# Substitutions in a minibinder against a DUF1150 family protein

The starting design is a 75-residue minibinder that pairs its strands with those of its target, a DUF1150 family protein from Pseudomonadota. All structures and outcomes here are computed predictions, untested by experiment.

Target sequence: MQRNKVHHVYTVERVVRDLGVSEALIQELTLGLEPEDGVIWVYGANDDDGILAFTDEGIEEVELLLEEYHRVSPSKA

Starting design: PLPPGHIPVGSAKTTDFIWQYRDLVLAAFFSGRYEVLVYRSMAVYRANTEKELLRILRMFTDDAEEVFRDFLRSQ

Backbone model:
């Protein structure tokens, strides 16, 4: 096998679209996650722009955190 | 705590998804364009079509067709 393991990484904009939740909520929920959890910072090599991104494992972690968030934060009365 | 993982691209703001392969970072934009960043030089090659993307990949890896296929499956 000649190649290293390859990972898909999806930006937070893609995750917002796929999961239907706000970017702000995703950022809040993932503040404490480590790169081993699938959280990656994607940055512009020639500028200062950066965006949060996730592996498949990171997206799974976001989904788990969203379930916990909704359990603890009931819907608006 | 350890810093989060970091992946460079040519432009982060409009990027839909990324594929890191060895010394290459492939990015697809929401506009339907692509980039390949080469870590060793930090050079960025831009492609407006899938055909141009494959041509760029062939410059840097013998696995270009497989990388190309796997990358585009993320769309």
């Amino acid at each position: 096998m000649q190649r290293n393991k390859v990972h898909h990484v999806y930006t937070v904009e893609r995750v917002v679209r796929d999961l239907g939740v706000s970017e702000a909520l995703i950022q809040e929920l993932t503040l404490g996650l480590e790169p081993e959890d699938g959280v990656i910072w994607v940055y512009g090599a020639n500028d200062d722009d950066g965006i949060l991104a996730f592996t498949d494992e990171g997206i799974e972690e976001v989904e788990l955190l969203l379930e916990e968030y909704h359990r603890v934060s009931p819907s608006k009365a | 705590p350890l810093p989060p993982g970091h992946i460079p691209v040519g432009s982060a703001k409009t990027t839909d998804f990324i594929w890191q392969y060895r010394d290459l970072v492939l990015a697809a934009f929401f506009s339907g364009r692509y980039e390949v960043l080469v870590y060793r030089s930090m050079a960025v090659y831009r492609a407006n079509t899938e055909k141009e993307l494959l041509r760029i990949l062939r410059m840097f890896t013998d696995d270009a067709e497989e990388v190309f296929r796997d990358f585009l499956r993320s769309q």

Along the binder's first strand, Ile7 and Val9 make backbone hydrogen bonds to the target's Trp41 to Ala45 segment, while His6 rests against target Trp41 and Tyr43. In its second strand, Asp16 and Ile18 pair with target Thr11 and Val9, Phe17 meets target Tyr10, and Trp19 lies against target Val6 and His8. Binder Phe30 leans on a target helix, and binder Ser74 reaches target His8 and Arg14.

Every substitution is made in the binder. Each trial starts from the best design so far, the incumbent, and is compared with it.

## Trial 1

Can His6 to Phe with Gln20 to Leu be regarded as beneficial for engaging the target?

Prediction: No, the pair is highly detrimental, leaving no reliable binding pose. Phenylalanine keeps a ring where histidine meets target Trp41 and Tyr43 but lacks its polar nitrogens. Binder Gln20 only grazes target Val6 and His7, yet neither substitution can be blamed alone.

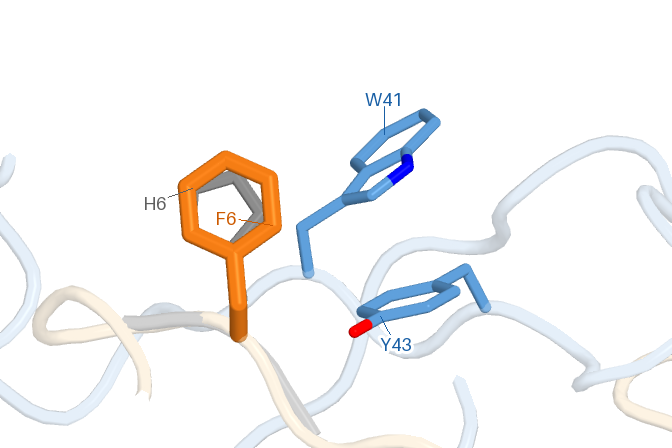
His6 to Phe beside target Trp41 and Tyr43, with the old side chain gray, the new one orange and target residues blue. Only one of the repeated predictions is pictured each time, with dashes for its possible hydrogen bonds; the text goes by what most predictions agree on, which may be fewer bonds.

## Trial 2

Is this a worse binder than the incumbent after Ile18 to Val and Val44 to Ala?

Prediction: Yes, it is expected to bind far worse, with no dependable placement. Binder Ile18 contacts target Val42, while binder Val44 just brushes target Asn46. Both side chains shrink, and their effects cannot be separated here.

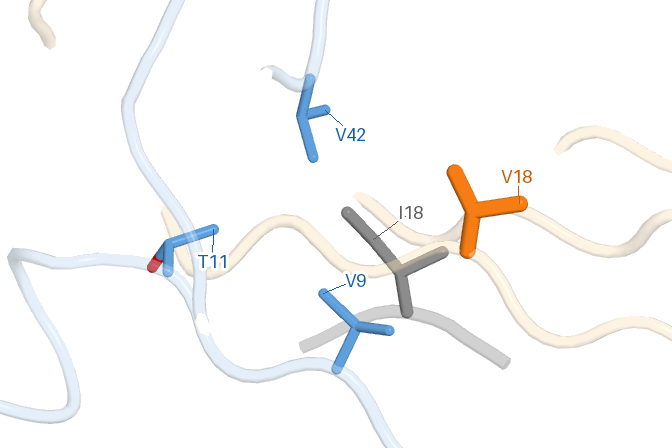
Ile18 to Val, overlaid on the earlier pose, with target Val9, Thr11 and Val42.

## Trial 3

Does Ile18 to Leu give tighter, looser or the same binding?

Prediction: Modelled binding is much looser, and the pose becomes uncertain. Isoleucine pairs with target Val9 and touches target Val42. Leucine is equally large but branches farther from the backbone, which may suit this strand less well.

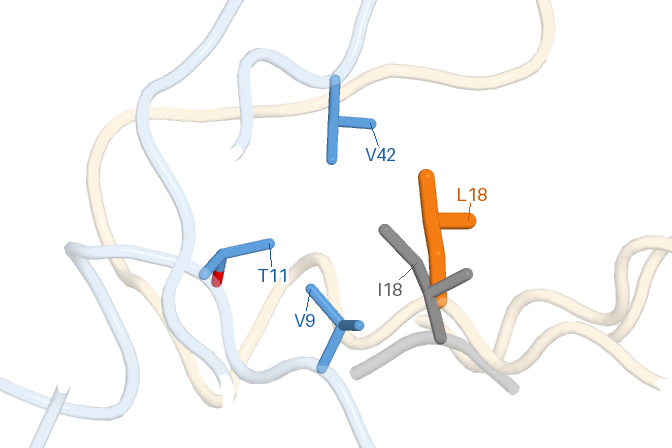
Ile18 to Leu, overlaid on the earlier pose, with target Val9, Thr11 and Val42.

## Trial 4

Would Phe30 to Lys be worth keeping for binding purposes?

Prediction: No, predicted binding declines sharply, and no convincing complex forms. The ring lies against target Glu13 and Arg17. Lysine could attract the glutamate, but it gives up a flat packing surface and may repel the arginine.

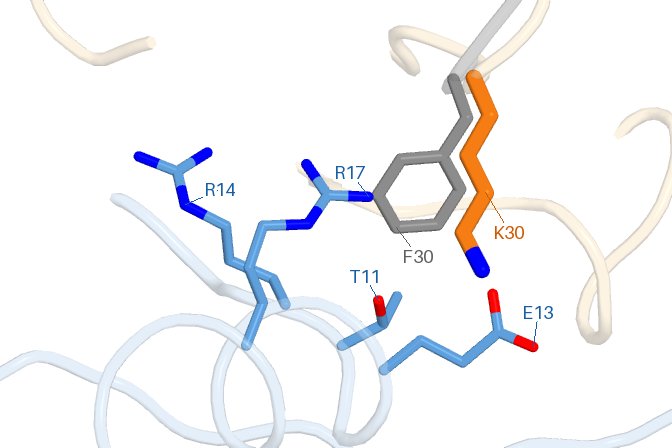
Phe30 to Lys, overlaid on the earlier pose, with target Glu13, Arg14 and Arg17.

## Trial 5

Which direction does binding move with Ser74 to Gly?

Prediction: Computed binding moves strongly upward, and this variant becomes the incumbent. Serine packs against and hydrogen-bonds to target His8. Glycine bonds to it through the backbone and keeps the link to target Arg14. Target His8 also gains packing from binder Phe17 and a backbone hydrogen bond from binder Phe71, although binder Ala12 leaves target Val42. Removing the side chain probably lets the histidine settle closer.

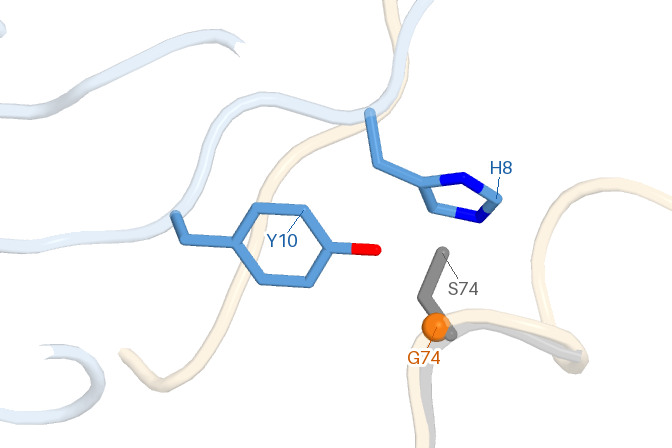
Ser74 to Gly beside target His8 and Tyr10.

## Trial 6

Is Phe17 to Ile beneficial for engaging the target?

Prediction: No, it is strongly detrimental. Isoleucine still touches target His8 and Tyr10 and adds target Arg14, but binder Gly74 loses its hydrogen bond to that arginine. A flat ring may fit here better than a branched chain.

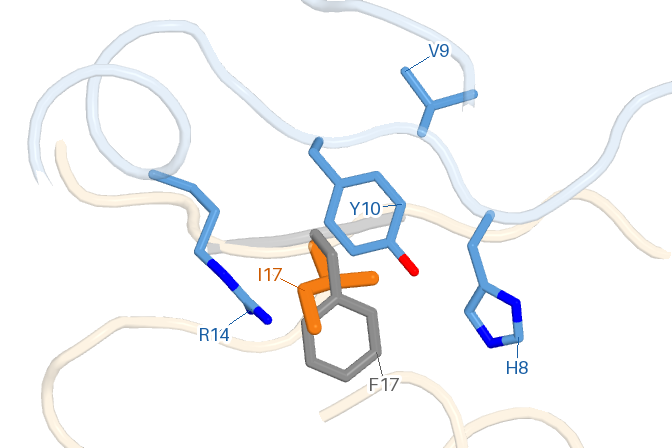
Phe17 to Ile among target His8, Tyr10 and Arg14.

## Trial 7

Does the design bind worse than the incumbent after Pro8 to Glu and Gly74 to Gln?

Prediction: Yes, it is predicted to bind far worse and cannot be placed reliably. The proline only skims target Tyr43, whereas the glycine bonds to target His8 and Arg14. Either substitution could be responsible.

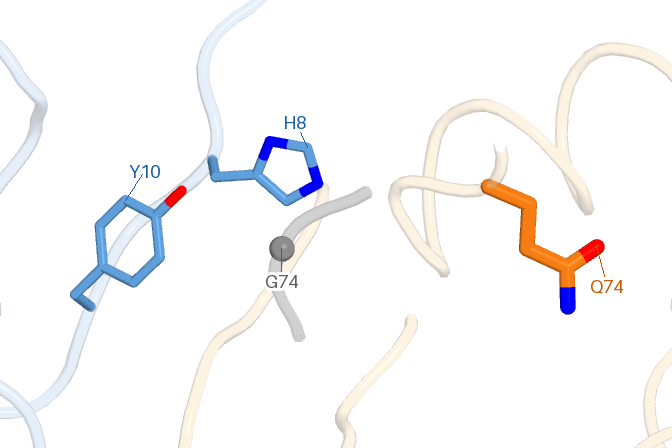
Gly74 to Gln, overlaid on the earlier pose, with target His8 and Tyr10.

## Trial 8

What is the verdict on Gly74 to Gln alone: tighter, looser or the same?

Prediction: Modelled binding is much looser, so this substitution is damaging by itself. Glutamine rests on target His8 and hydrogen-bonds to target Tyr10, and binder Gln20 pairs with target His7. However, the glycine's backbone bonds disappear, as do those from binder Asp70 and Phe71 to target His8. The side chain seems to hold the binder's helix away.

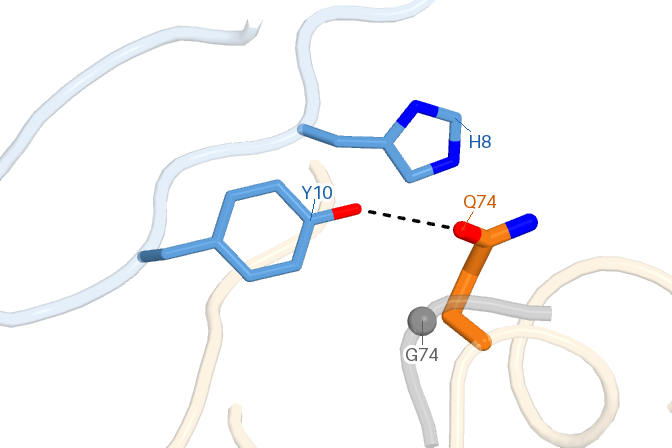
Gly74 to Gln beside target His8 and Tyr10.

## Trial 9

If Ile18 to Phe were adopted, would it be worth keeping?

Prediction: No, expected binding declines steeply. Phenylalanine retains the strand pairing and the contact with target Val42, and adds packing against target Val9 and Thr11. Meanwhile binder His6 and Ile7 lose their hold on target Trp41, and Ile7 also leaves target Ile40. The bulk plausibly dislodges the first strand.

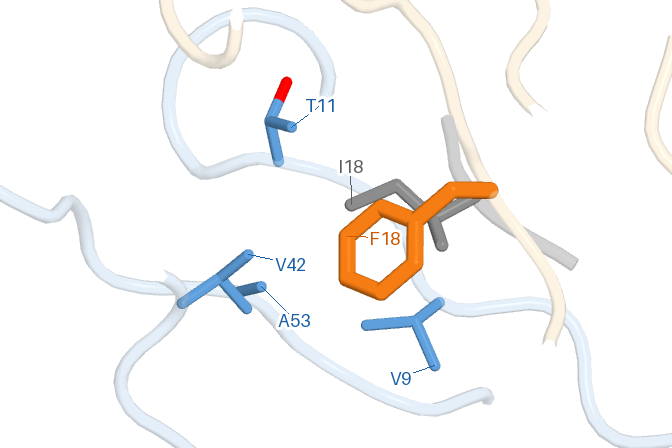
Ile18 to Phe among target Val9, Thr11, Val42 and Ala53.

## Trial 10

Which way does binding move with Asp16 to Gly and Gln20 to Ile?

Prediction: Computed binding moves far downward, with no settled pose. Glycine removes the salt bridge to target Arg14 and may loosen the strand at target Thr11. Binder Gln20 has no steady contact in the incumbent, but its substitution may also contribute.

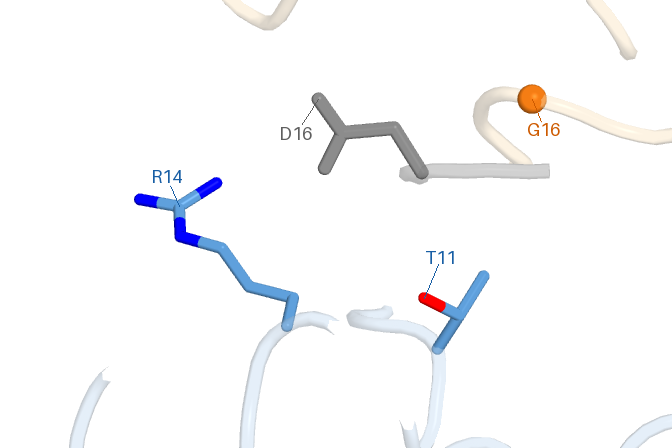
Asp16 to Gly beside target Thr11 and Arg14.

## Trial 11

Can Ala12 to Arg with Phe17 to Ile be considered beneficial?

Prediction: No, the pair is highly detrimental and yields no trustworthy complex. A long, charged side chain replaces the alanine against target Tyr43, and the ring against target His8 and Tyr10 is removed. Phe17 to Ile is already harmful alone, and arginine does not rescue it.

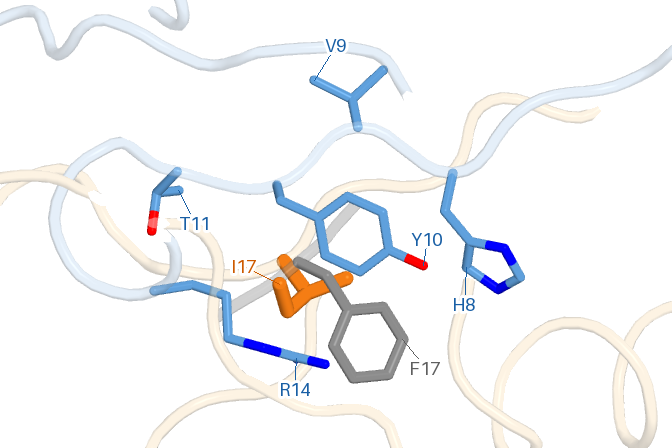
Phe17 to Ile, overlaid on the earlier pose, with target His8, Tyr10 and Arg14.

## Trial 12

Is the binder worse than the incumbent after Gly10 to His?

Prediction: Yes, it is expected to bind worse. Glycine lightly touches target Gly44, Ala45 and Asn46. Histidine forms a backbone hydrogen bond with target Ala45, and binder Ile7 gains contact with target Val9. These gains do not explain the decline.

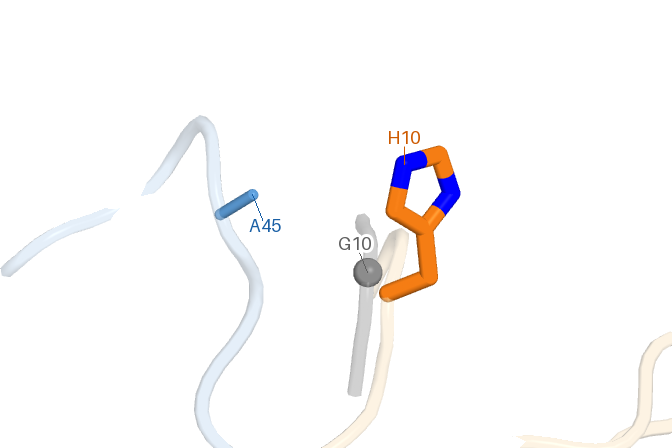
Gly10 to His beside target Ala45.

## Trial 13

Is binding tighter, looser or the same with Phe17 to His?

Prediction: Modelled binding is much looser. Histidine keeps target Tyr10 but loses target His8, which also loses its hydrogen bond from binder Gly74. New packing elsewhere, on target Val42 and Arg14, does not compensate. The smaller, more polar ring may support target His8 poorly.

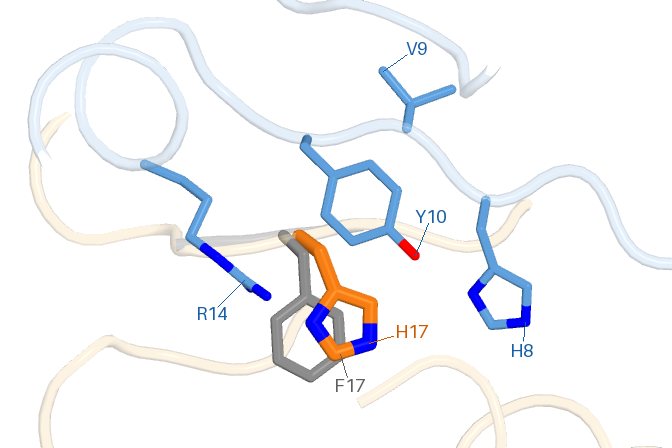
Phe17 to His among target His8, Tyr10 and Arg14.

## Trial 14

Would Trp19 to Tyr be worth keeping for binding?

Prediction: Yes, predicted binding improves, and this variant becomes the incumbent. Tyrosine stays against target His7 and His8 but gives up target Val6, and binder Gly74 loses its bond to target His8. The smaller ring may fit more comfortably, though the contacts do not account for the gain.

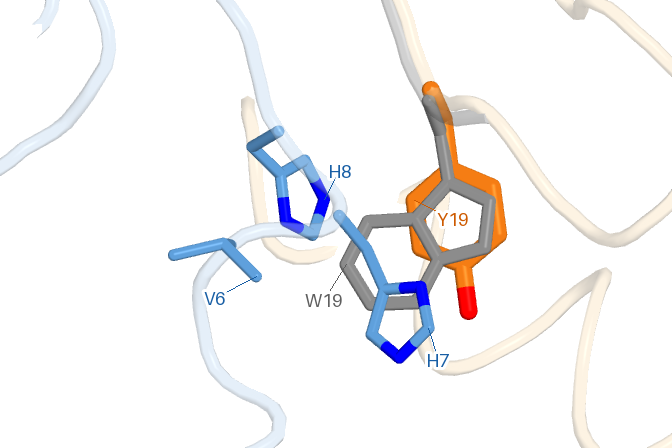
Trp19 to Tyr beside target Val6, His7 and His8.

## Trial 15

Which direction does binding take with Thr15 to Val and Ile18 to Val?

Prediction: Computed binding moves upward, and both substitutions join the incumbent. Their contacts are unchanged: binder Val15 bonds to and rests on target Thr11, while binder Val18 pairs with target Val9 and touches target Val42. A subtly better fit is plausible, but neither earns the credit alone. Ile18 to Val fares differently in trial 2, with another partner and background.

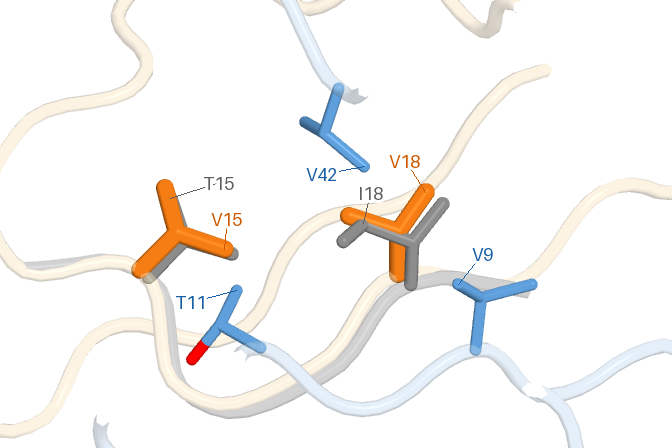
Thr15 to Val and Ile18 to Val with target Val9, Thr11 and Val42.

## Trial 16

Can Val18 to Ile be regarded as beneficial for engagement?

Prediction: No, it is severely detrimental, and the pose is no longer reliable. With binder Val15 present, the shorter side chain at position 18 matters, perhaps because room near target Val9 and Val42 is limited. Isoleucine is accommodated alongside binder Thr15, so these positions appear to depend on each other.

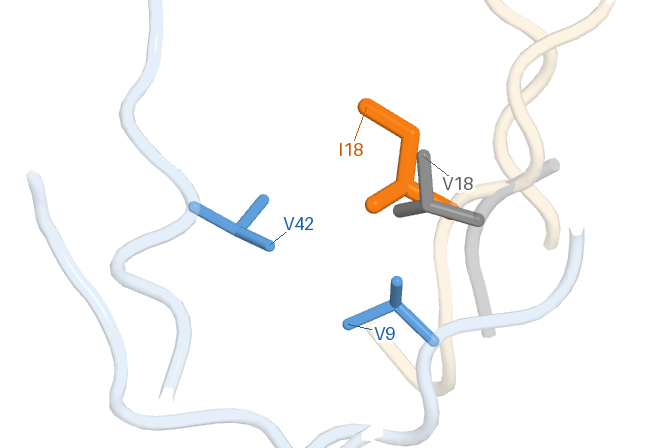
Val18 to Ile, overlaid on the earlier pose, with target Val9 and Val42.

## Trial 17

Does Pro8 to Ile make a worse binder than the incumbent?

Prediction: No, it is expected to bind about the same, and the incumbent stays. Packing shifts from target Tyr43 to Ala45, binder Gly10 pairs with that alanine, and binder Ala12 reaches target Ile51. The rearrangement appears to be an even trade.

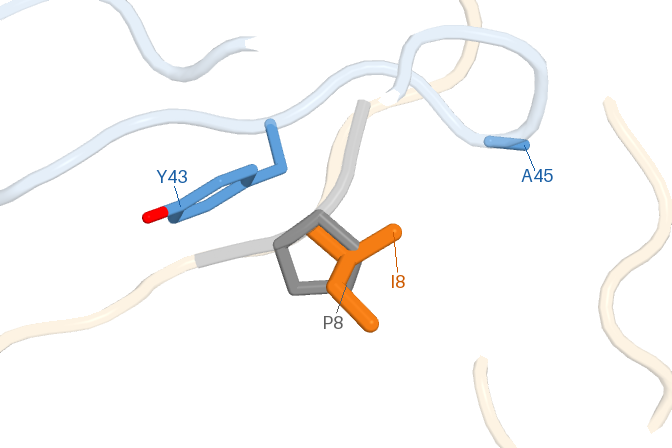
Pro8 to Ile beside target Tyr43 and Ala45.

## Trial 18

What is the verdict on Leu2 to Met: tighter, looser or the same?

Prediction: Modelled binding is much looser, with no dependable arrangement of the chains. Binder Leu2 sits in a loop without persistent target contact, so the interface offers no explanation.

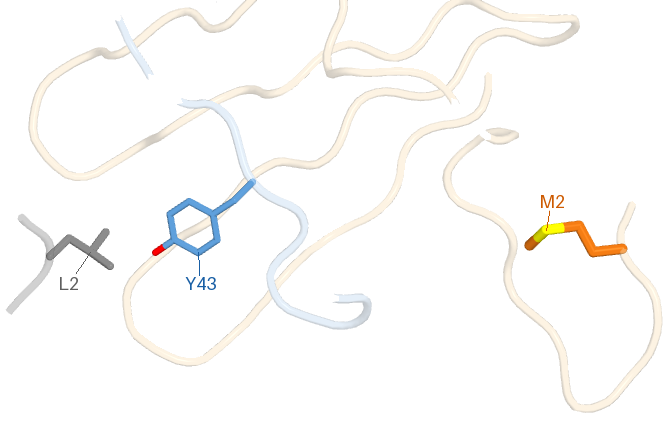
Leu2 to Met, overlaid on the earlier pose, with target Tyr43.

## Trial 19

If Phe17 to Ser were adopted, would it be worth keeping?

Prediction: No, predicted binding declines. Serine touches target Tyr10 but no longer reaches target His8, again suggesting that the phenyl ring fills this site best. The contacts do not explain why the penalty is milder than with isoleucine or histidine, which are tested in an earlier incumbent.

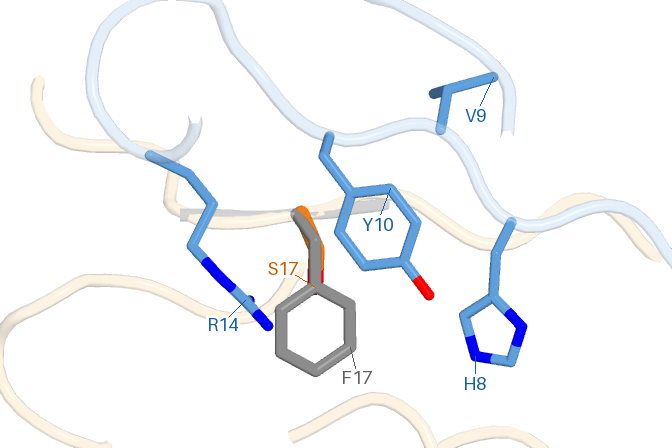
Phe17 to Ser among target His8, Tyr10 and Arg14.

## What this target wants from a binder

The best design overall comes from trial 15 and carries Thr15 to Val, Ile18 to Val, Trp19 to Tyr and Ser74 to Gly. It is predicted to bind far better than the start, with a confidently modelled interface.

Final design: PLPPGHIPVGSAKTVDFVYQYRDLVLAAFFSGRYEVLVYRSMAVYRANTEKELLRILRMFTDDAEEVFRDFLRGQ

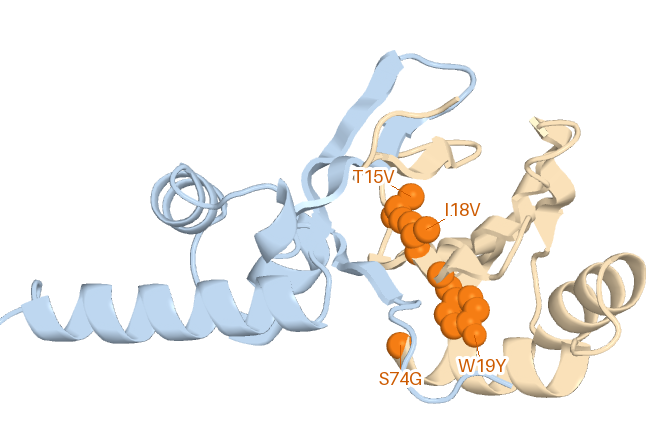
The whole final complex, with the target pale blue, the binder pale orange and side chains that differ from the start as orange spheres.

The predictions favor backbone pairing along both target segments: binder Gly5, Ile7 and Val9 with target Trp41, Tyr43 and Ala45, and binder Asp16, Val18 and Gln20 with target Thr11, Val9 and His7.

Around target His8, they favor phenylalanine at binder position 17, tyrosine over tryptophan at 19, and glycine at 74, which probably lets the helix backbone approach. Against target Val42, they favor a compact, beta-branched residue at binder position 18, specifically valine when 15 is also valine. Binder Phe30 is worth retaining against the target helix. So are binder His6 against target Trp41 and Tyr43 and binder Asp16 opposite target Arg14, although these are changed only alongside other substitutions. Binder position 8 accepts proline or isoleucine.

In the binder, the predictions disfavor serine or glutamine at 74, leucine or phenylalanine at 18, lysine at 30, histidine at 10, methionine at 2 and every replacement tried for Phe17. They also argue against larger side chains that add local contacts at the expense of existing backbone hydrogen bonds.